Mutating a minibinder against a Bifidobacterium tetratricopeptide repeat protein

The target is a tetratricopeptide repeat protein from Bifidobacterium: MRKATYKESAKFLDAYKGALKNSPDNPEVLASLGYVLLDRGQYAEAADTLDKAAANGADNPDVLFRAALARYKTKRPFQITLREAEKIIACIDSAIAMEPHPEYLFVKAELIKQLFERRFVRYRERSSDVLAQANSSGLSASDRADLESLLNG

The starting minibinder is: MSERERIDAAIALLEALLEYFEKRYRELKRNGRRRSGPWYRRMFRQASPRIEFLERFLKQIKRERRR

The two are predicted to dock like this:
């Protein structure tokens, strides 16, 4: 089976653009597209696509988590308003409520730190407390390092 | 846009997505965990179920197009 080439990458982009105009409403198709957009680093498009997947019924925790991360990655942390930061964290909270995964907790802790505490704004939860929850839920050092690289890159 | 054109566009997207996930799945199986960060590893966790979903959904849409 042949791997994708440069021409095949351009074909994918054309199909993606066509799908955006006339996109199927199927939430799992939208989630799959959103995952690909994240893998490609197209964060604004990924965030919009994942939000639409969730709105259409794909409310599993991984979709919500990736939508929040995509929103965070669209611009520099200092450009994210406090209102936007609350919405991003609320989306992660929805994922945590469905499955309290240590990776979700770690990212939540980091976002509280970066978007509130570093700006000297108090948030209703402390990042250190949420990080402790992530650690007690089994966050591996490898996963933490990967997430730190993603969040700070 | 006609319904036929919408269905054809959906088929094109589904085929492109399937090719992408299949490629990444093969890369993950060949290389294991050391290749990349959270996006790559999380795509691996999702790739096999995503391939199965996309294959079934593509078949369903093609059957409905024939109707």
């Amino acid at each position: 089976m042949r791997k994708a080439t440069y021409k095949e990458s351009a074909k994918f982009l054309d199909a993606y653009k066509g799908a955006l105009k006339n996109s199927p409403d199927n939430p799992e198709v939208l989630a799959s597209l959103g995952y690909v957009l994240l893998d490609r680093g197209q964060y604004a498009e990924a965030a919009d696509t994942l939000d639409k997947a969730a709105a259409n019924g794909a409310d599993n925790p991984d979709v919500l988590f990736r939508a929040a991360l995509a929103r965070y990655k669209t611009k520099r942390p200092f450009q994210i308003t406090l209102r936007e930061a609350e919405k991003i964290i609320a989306c992660i909270d929805s994922a945590i409520a469905m499955e309290p995964h240590p990776e979700y907790l770690f990212v939540k802790a980091e976002l509280i730190k970066q978007l509130f505490e570093r700006r000297f704004v108090r948030y209703r939860e402390r990042s250190s407390d949420v990080l402790a929850q992530a650690n007690s839920s089994g966050l591996s050092a490898s996963d933490r390092a990967d997430l730190e690289s993603l969040l700070n890159g | 846009m006609s319904e036929r054109e919408r269905i054809d566009a959906a088929i094109a997207l589904l085929e492109a997505l399937l090719e992408y996930f299949e490629k990444r799945y093969r890369e993950l199986k060949r290389n294991g965990r050391r290749r990349s960060g959270p996006w790559y590893r999380r795509m691996f966790r999702q790739a096999s179920p995503r391939i199965e979903f996309l294959e079934r959904f593509l078949k369903q849409i093609k059957r409905e197009r024939r109707r």

All structures and effects here are computed, not measured, with each effect drawn from a comparison of predicted interfaces.

1. The first variant makes P38→G + Q46→V in the binder's second helix. In the starting design, which is the first baseline, P38 rests on target D146, L147 and L150, and Q46 on target Y35. The pair is predicted to be deleterious and is dropped. The variant cannot be placed reliably on the target, so its contacts are unknown. Glycine may loosen the start of the helix, and valine suits helices less well than glutamine, so either could be responsible.

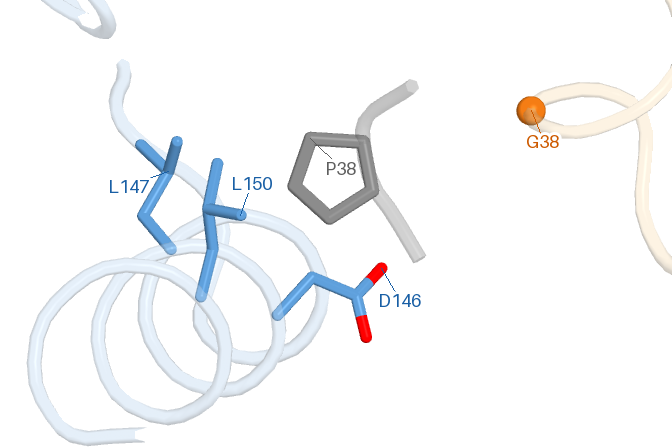
P38→G overlaid on the baseline pose, with the old side chain gray, the new residue orange and target D146, L147 and L150 blue. Here and below, any dashes link polar atoms that lie close in one sampled model; only those that persist from model to model count as bonds in the text.

2. Y20→F + E22→D alters the first helix. Y20 lies against target V36, D39 and R40 and hydrogen bonds to that aspartate, while E22 has no lasting partner. This variant is expected to reduce affinity sharply, and the baseline stays. No dependable binding mode emerges. Phenylalanine keeps the ring but lacks the hydroxyl, which suggests that the hydrogen bond matters, although aspartate could also weaken the helix.

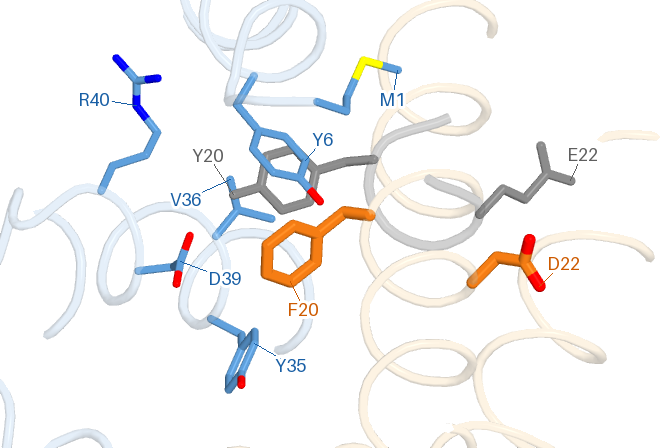
Y20→F + E22→D, with target residues including Y35, V36, D39 and R40.

3. K23→E reverses the charge of a first-helix residue that makes no consistent target contact. The mutation is predicted to be beneficial and enters the baseline. E23 now meets target T5, despite the like charge of target E8 nearby. Binder R42, F44 and R50 gain packing against target E103, D39 and S32, respectively, while binder P38 leaves target L147. The benefit may come from these scattered adjustments, since local charge does not explain it.

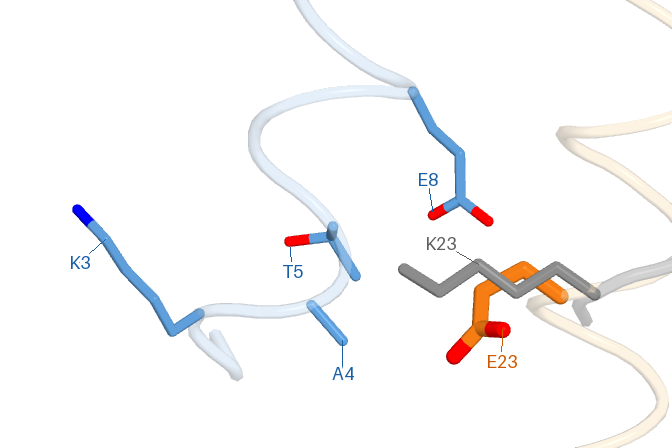
K23→E beside target K3, A4, T5 and E8.

4. Next comes A12→L + E19→R, again in the first helix. A12 grazes target A15, and E19 packs against target K11 and forms a salt bridge with it. The predicted effect is strongly deleterious, so neither is kept. L12 finds no stable partner, R19 lies against target A4, and binder L13 picks up target Y16. Losing the salt bridge is a plausible cost, but so is adding bulk at position 12.

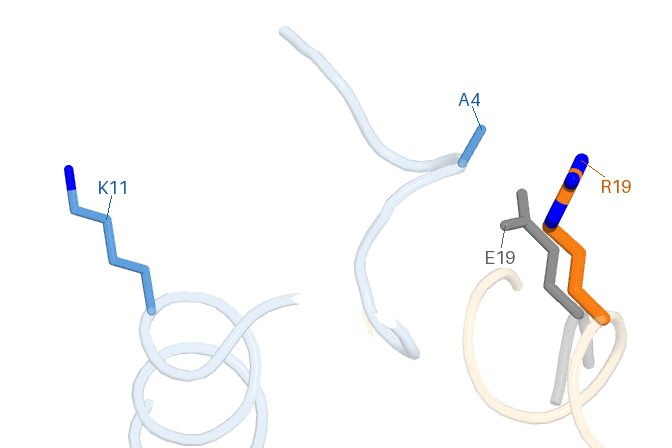
E19→R with target A4 and K11.

5. A12→L + P38→G changes one residue in each helix. A12 lightly touches target A15, and P38 sits against target D146. A large reduction in affinity is expected, and the baseline holds. The binder shifts, with the G38 backbone hydrogen bonding to target D143 and D146 and L12 still only brushing target A15. Binder R6 gains target N22, but binder L17 leaves target V36 and the salt bridge from binder E19 to target K11 breaks. The new bonds apparently cannot offset these losses. Shared with the previous variant, A12→L is a suspect, though it is not isolated.

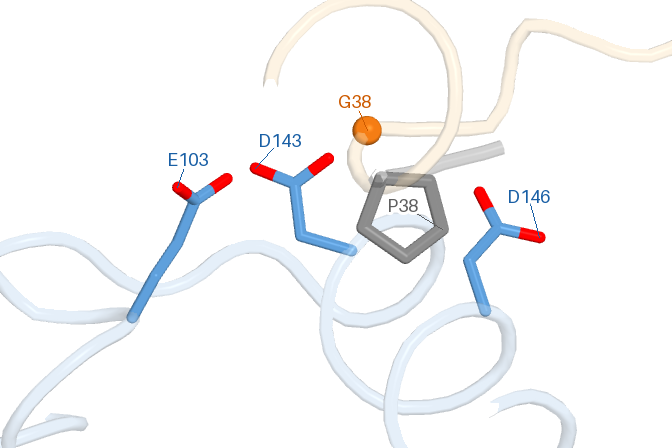
P38→G near target E103, D143 and D146, with the baseline binder overlaid on the new pose.

6. In R4→K + F57→E, the first-helix R4 has no regular target contact, while F57, late in the second helix, covers target N26 and V29. Together the mutations are expected to enhance affinity, and both are carried forward. K4 remains unengaged, E57 only skims the same two target residues, and binder R6 gains target N22. The aromatic ring at 57 therefore seems dispensable, but the contacts do not clearly explain the gain or assign it to either mutation.

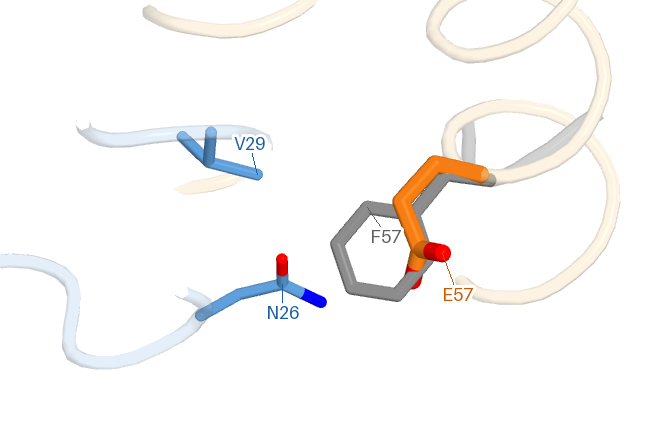
F57→E next to target N26 and V29.

7. R45→Y replaces a second-helix arginine that pairs with target E103 in the starting design but has no persistent contact in the current baseline. The mutation is predicted to be neutral and is not adopted. Tyrosine finds no partner either, which probably explains why such different side chains are interchangeable here.

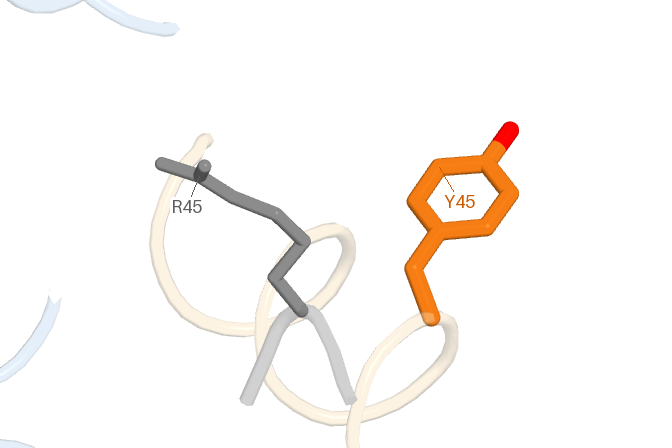
R45→Y with the baseline binder overlaid on the new pose and no target residue near enough to draw.

8. E19→A + S36→P pairs a first-helix mutation with one in the connecting loop. E19 packs and forms a salt bridge with target K11, whereas S36 has no steady partner. This combination is predicted to be highly deleterious and is discarded. A19 touches target Y6, and P36 stays unengaged. Binder M43 gains target Y35 and D39, while binder L13 loses target P24. As in variant 4, the missing salt bridge may hurt, but proline could also constrain the loop unfavorably.

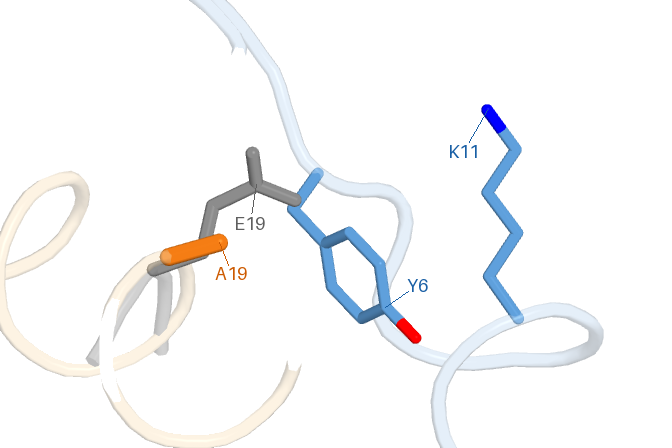
E19→A with target Y6 and K11.

9. R6→Y + E57→R acts on both helices, at the end of the binder away from the loop. R6 leans on target N22, and E57 makes slight contact with target N26 and V29. Affinity is expected to fall steeply, leaving the baseline unchanged. The variant's placement is too uncertain to reveal new contacts, so the cause could be the aromatic ring at 6, the charge reversal at 57, or both.

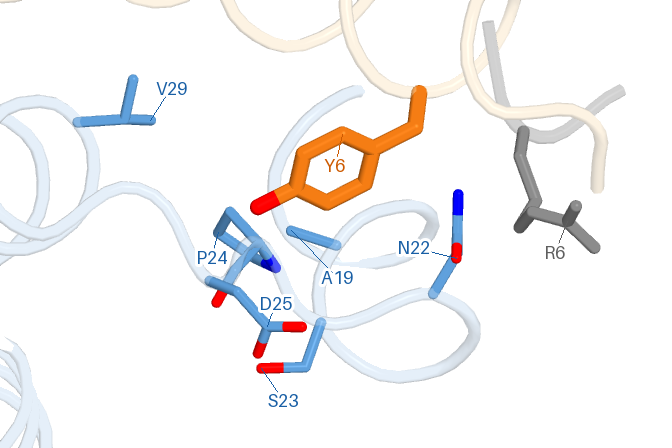
R6→Y overlaid on the baseline pose, near target A19, N22, S23, P24, D25 and V29.

10. The next variant is L14→M + P38→N. In the first helix L14 nestles against target V29, and in the second P38 now only grazes target D146. The pair is predicted to be very deleterious and is set aside. No trustworthy complex results. Flexible methionine may fit the valine less snugly than branched leucine does, though a contribution from asparagine cannot be excluded.

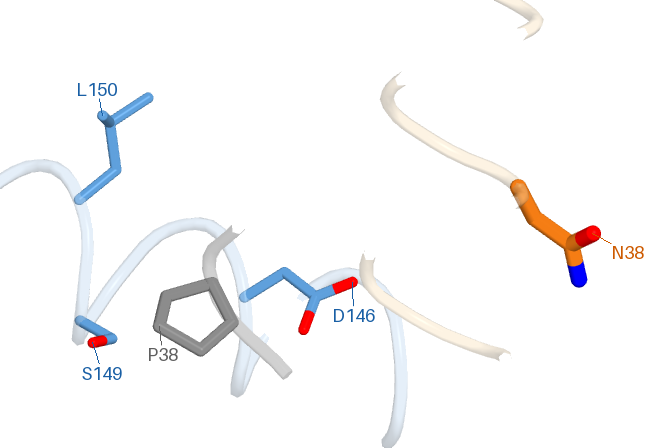
P38→N overlaid on the baseline pose, with target D146, S149 and L150.

11. E27→P + R42→H changes E27, a first-helix residue with no lasting target contact, and R42, which forms salt bridges from the second helix to target E103 and D143. The variant is expected to reduce affinity and is not retained. P27 has no partner, while H42 packs and hydrogen bonds with target E103 and makes a backbone hydrogen bond with target R66. Mostly uncharged, histidine is probably a poor substitute between two acids, and proline may also distort the first helix.

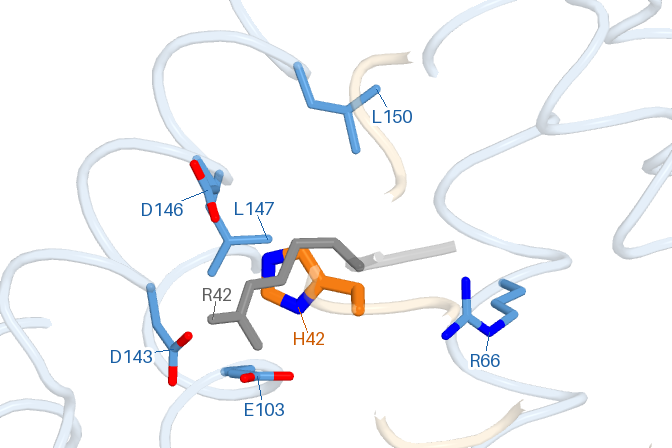
R42→H among target residues including R66, E103, D143 and D146.

12. F21→E + R24→H alters neighboring turns of the first helix. F21 lies across target S32, Y35 and V36, and R24 forms a salt bridge with target D39. The prediction is strongly deleterious, so the baseline stands. The binder has no reliable position on the target. A likely reason is that glutamate puts a charge against a largely nonpolar patch while histidine weakens a charge pair, but their shares cannot be separated.

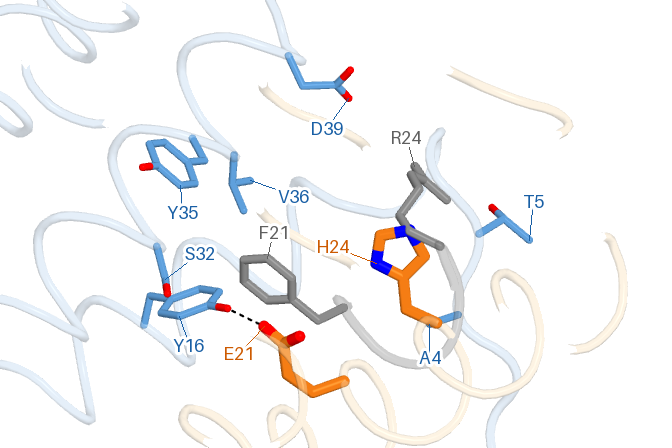
F21→E + R24→H, with target residues including S32, Y35, V36 and D39.

13. R50→T is a single mutation in the second helix. R50 forms a salt bridge with target E28 and hydrogen bonds to its backbone, and it also packs and hydrogen bonds with target S32. The change is expected to reduce affinity greatly, and arginine stays. T50 just reaches target S32 and the binder moves, its W39 gaining target L38 as its F21 loses target Y35. The site appears to need arginine's length and positive charge, both of which threonine lacks.

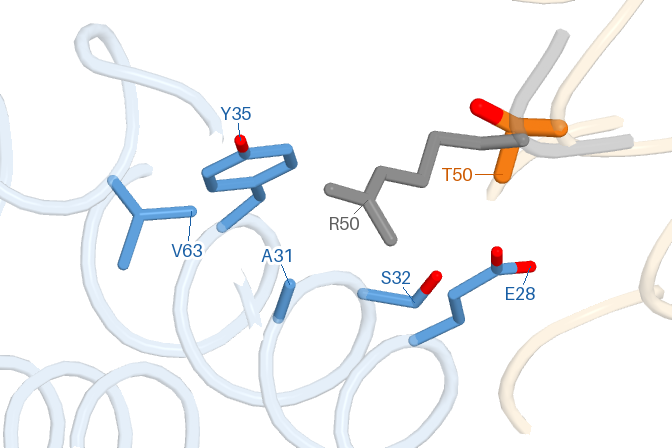
R50→T with target E28, A31, S32, Y35 and V63.

14. A9→G + F44→L makes one residue smaller in each helix. A9 brushes target N22, and F44 rests against target D39. The pair is predicted to be beneficial, and this variant becomes the baseline. G9 keeps the light touch, while L44 has no consistent contact. The binder settles into a different pose, gaining a backbone hydrogen bond from its Y40 to target D143 as its L13 and E19 lose packing against target P24 and K11, respectively. The benefit may lie in this repositioning, with neither mutation creditable alone.

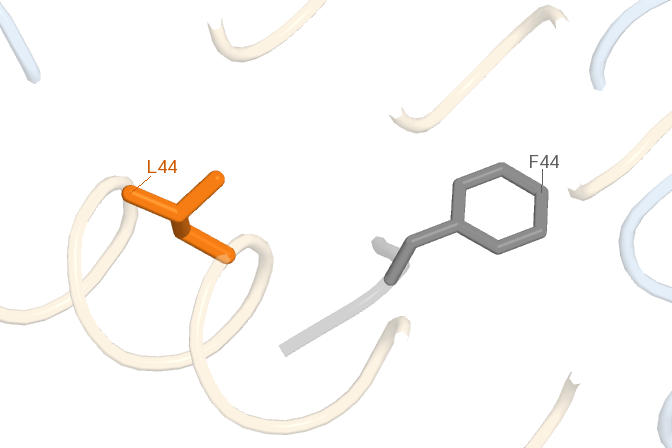
F44→L with the earlier binder overlaid on the new pose and no target residue near enough to draw.

15. S36→P + Q46→V revisits two positions in their new surroundings. The loop residue S36 now makes backbone hydrogen bonds with target S140 and S142, and Q46 hydrogen bonds to target D62. A severe loss of affinity is expected, and both mutations are dropped. No credible pose is available to inspect. Proline has no backbone amide hydrogen to donate and valine has no polar side chain, so each could remove a polar link.

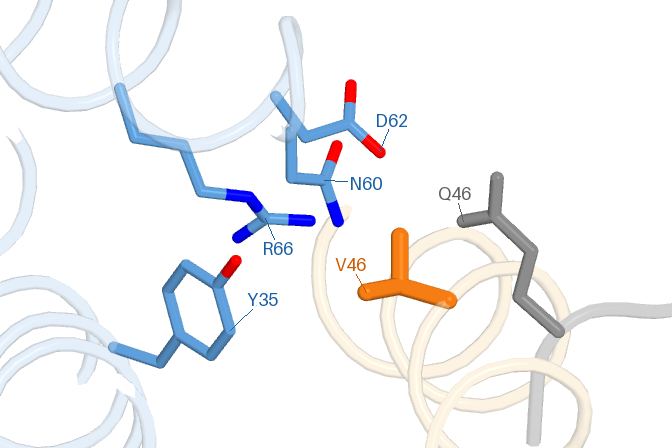
Q46→V near target Y35, N60, D62 and R66.

16. L13→I + Y20→H returns to the first helix. L13 contacts target A19, while Y20 lies on target V36 and hydrogen bonds to target D39. This variant is predicted to be deleterious and is not kept. I13 instead meets target F12, A15 and Y16, and H20 preserves both tyrosine interactions while also packing against target D39. These contacts do not explain the decline. Isoleucine's lower helix preference or histidine's smaller, more polar ring may contribute.

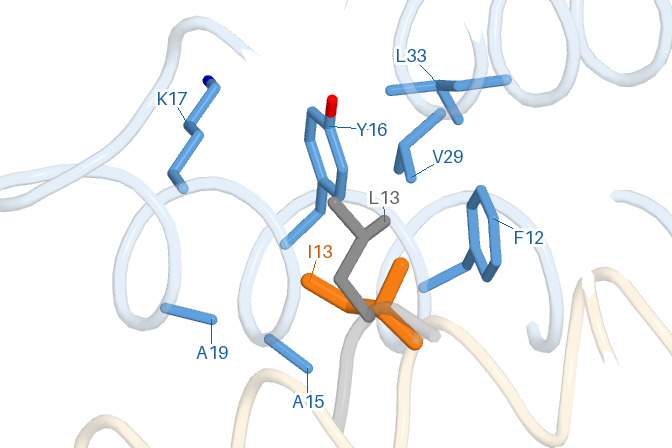
L13→I among target residues including F12, A15, Y16 and A19.

17. R24→K + P38→G flanks the loop. R24 forms a salt bridge with target D39 close to the like charge of target R66, and P38 skims target P102, G138 and D143. The predicted effect is neutral, so the baseline remains. K24 keeps the salt bridge, and the G38 backbone hydrogen bonds to target D143. Unless opposing effects cancel, either positive side chain seems adequate at 24. Glycine at 38 also seems tolerable in this pose, so its partner mutations or the earlier poses may account for variants 1 and 5.

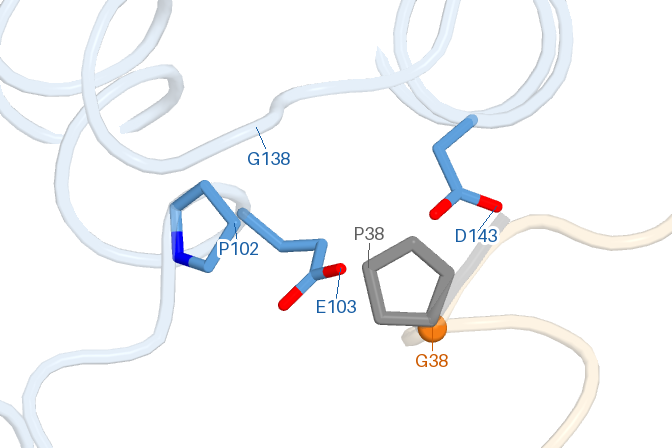
P38→G with target P102, E103, G138 and D143.

18. Q46→V now appears alone, replacing the second-helix glutamine that hydrogen bonds to target D62. It is predicted to be strongly deleterious, and glutamine is retained. V46 packs against target Y35 and the pose changes. Binder W39 gives up target F65, E103 and a backbone bond with target D143 in exchange for target L38 and L150, while binder R50 gains packing with target S32. Glutamine's polar reach probably helps position this helix, and valine may likewise have contributed to the losses in variants 1 and 15.

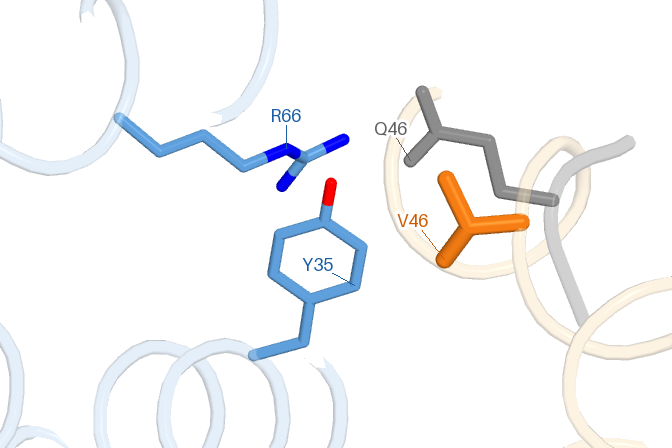
Q46→V beside target Y35 and R66, with the baseline binder overlaid on the new pose.

The best design overall is variant 14, which carries R4→K + A9→G + K23→E + F44→L + F57→E. Its interface is modelled with confidence, and it is predicted to be a large improvement on the start.

Its sequence is: MSEKERIDGAIALLEALLEYFEERYRELKRNGRRRSGPWYRRMLRQASPRIEFLERELKQIKRERRR

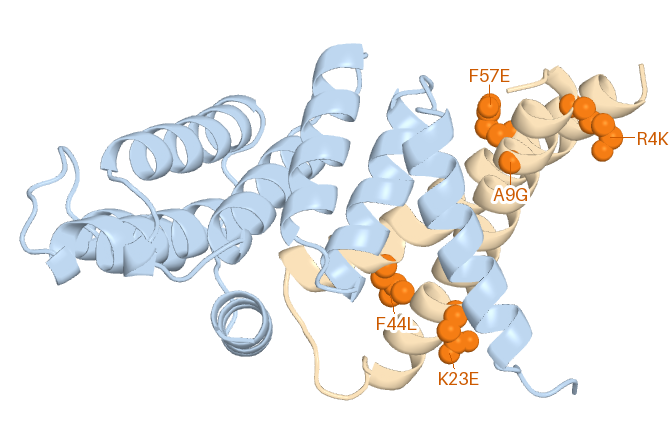
The whole final complex, with the target pale blue, the binder pale orange and the side chains that differ from the start as orange spheres.

Against this target, the predictions favor a nonpolar binder face bordered by side chains that reach the target's acids. In the final model, binder L13, L14, A16, L17, F21 and F53 cover a surface that includes target F12, A19, V29, L33, Y35 and V36, and binder W39 lies against target F65 and L147. None of these is mutated alone, so their importance is inferred from contacts and, for some, from paired mutations.

The clearest preferences are for a long, positive arginine at binder position 50, facing target E28 and S32, and a polar glutamine at 46, facing target D62. Paired mutations also support arginine at 42 near target D62 and E103, along with tyrosine at 20 and arginine or lysine at 24, both facing target D39. Glutamate is favored over lysine at 23, whereas 45 tolerates tyrosine and neither 44 nor 57 needs an aromatic ring.

The predictions argue most directly against short, branched residues at binder positions 46 and 50. More tentatively, they disfavor leucine at 12, losing glutamate at 19, a negative charge at 21, and proline at 27 or 36. New contacts alone are a poor guide, because several variants gain them while losing the interactions that appear to hold the binder in place.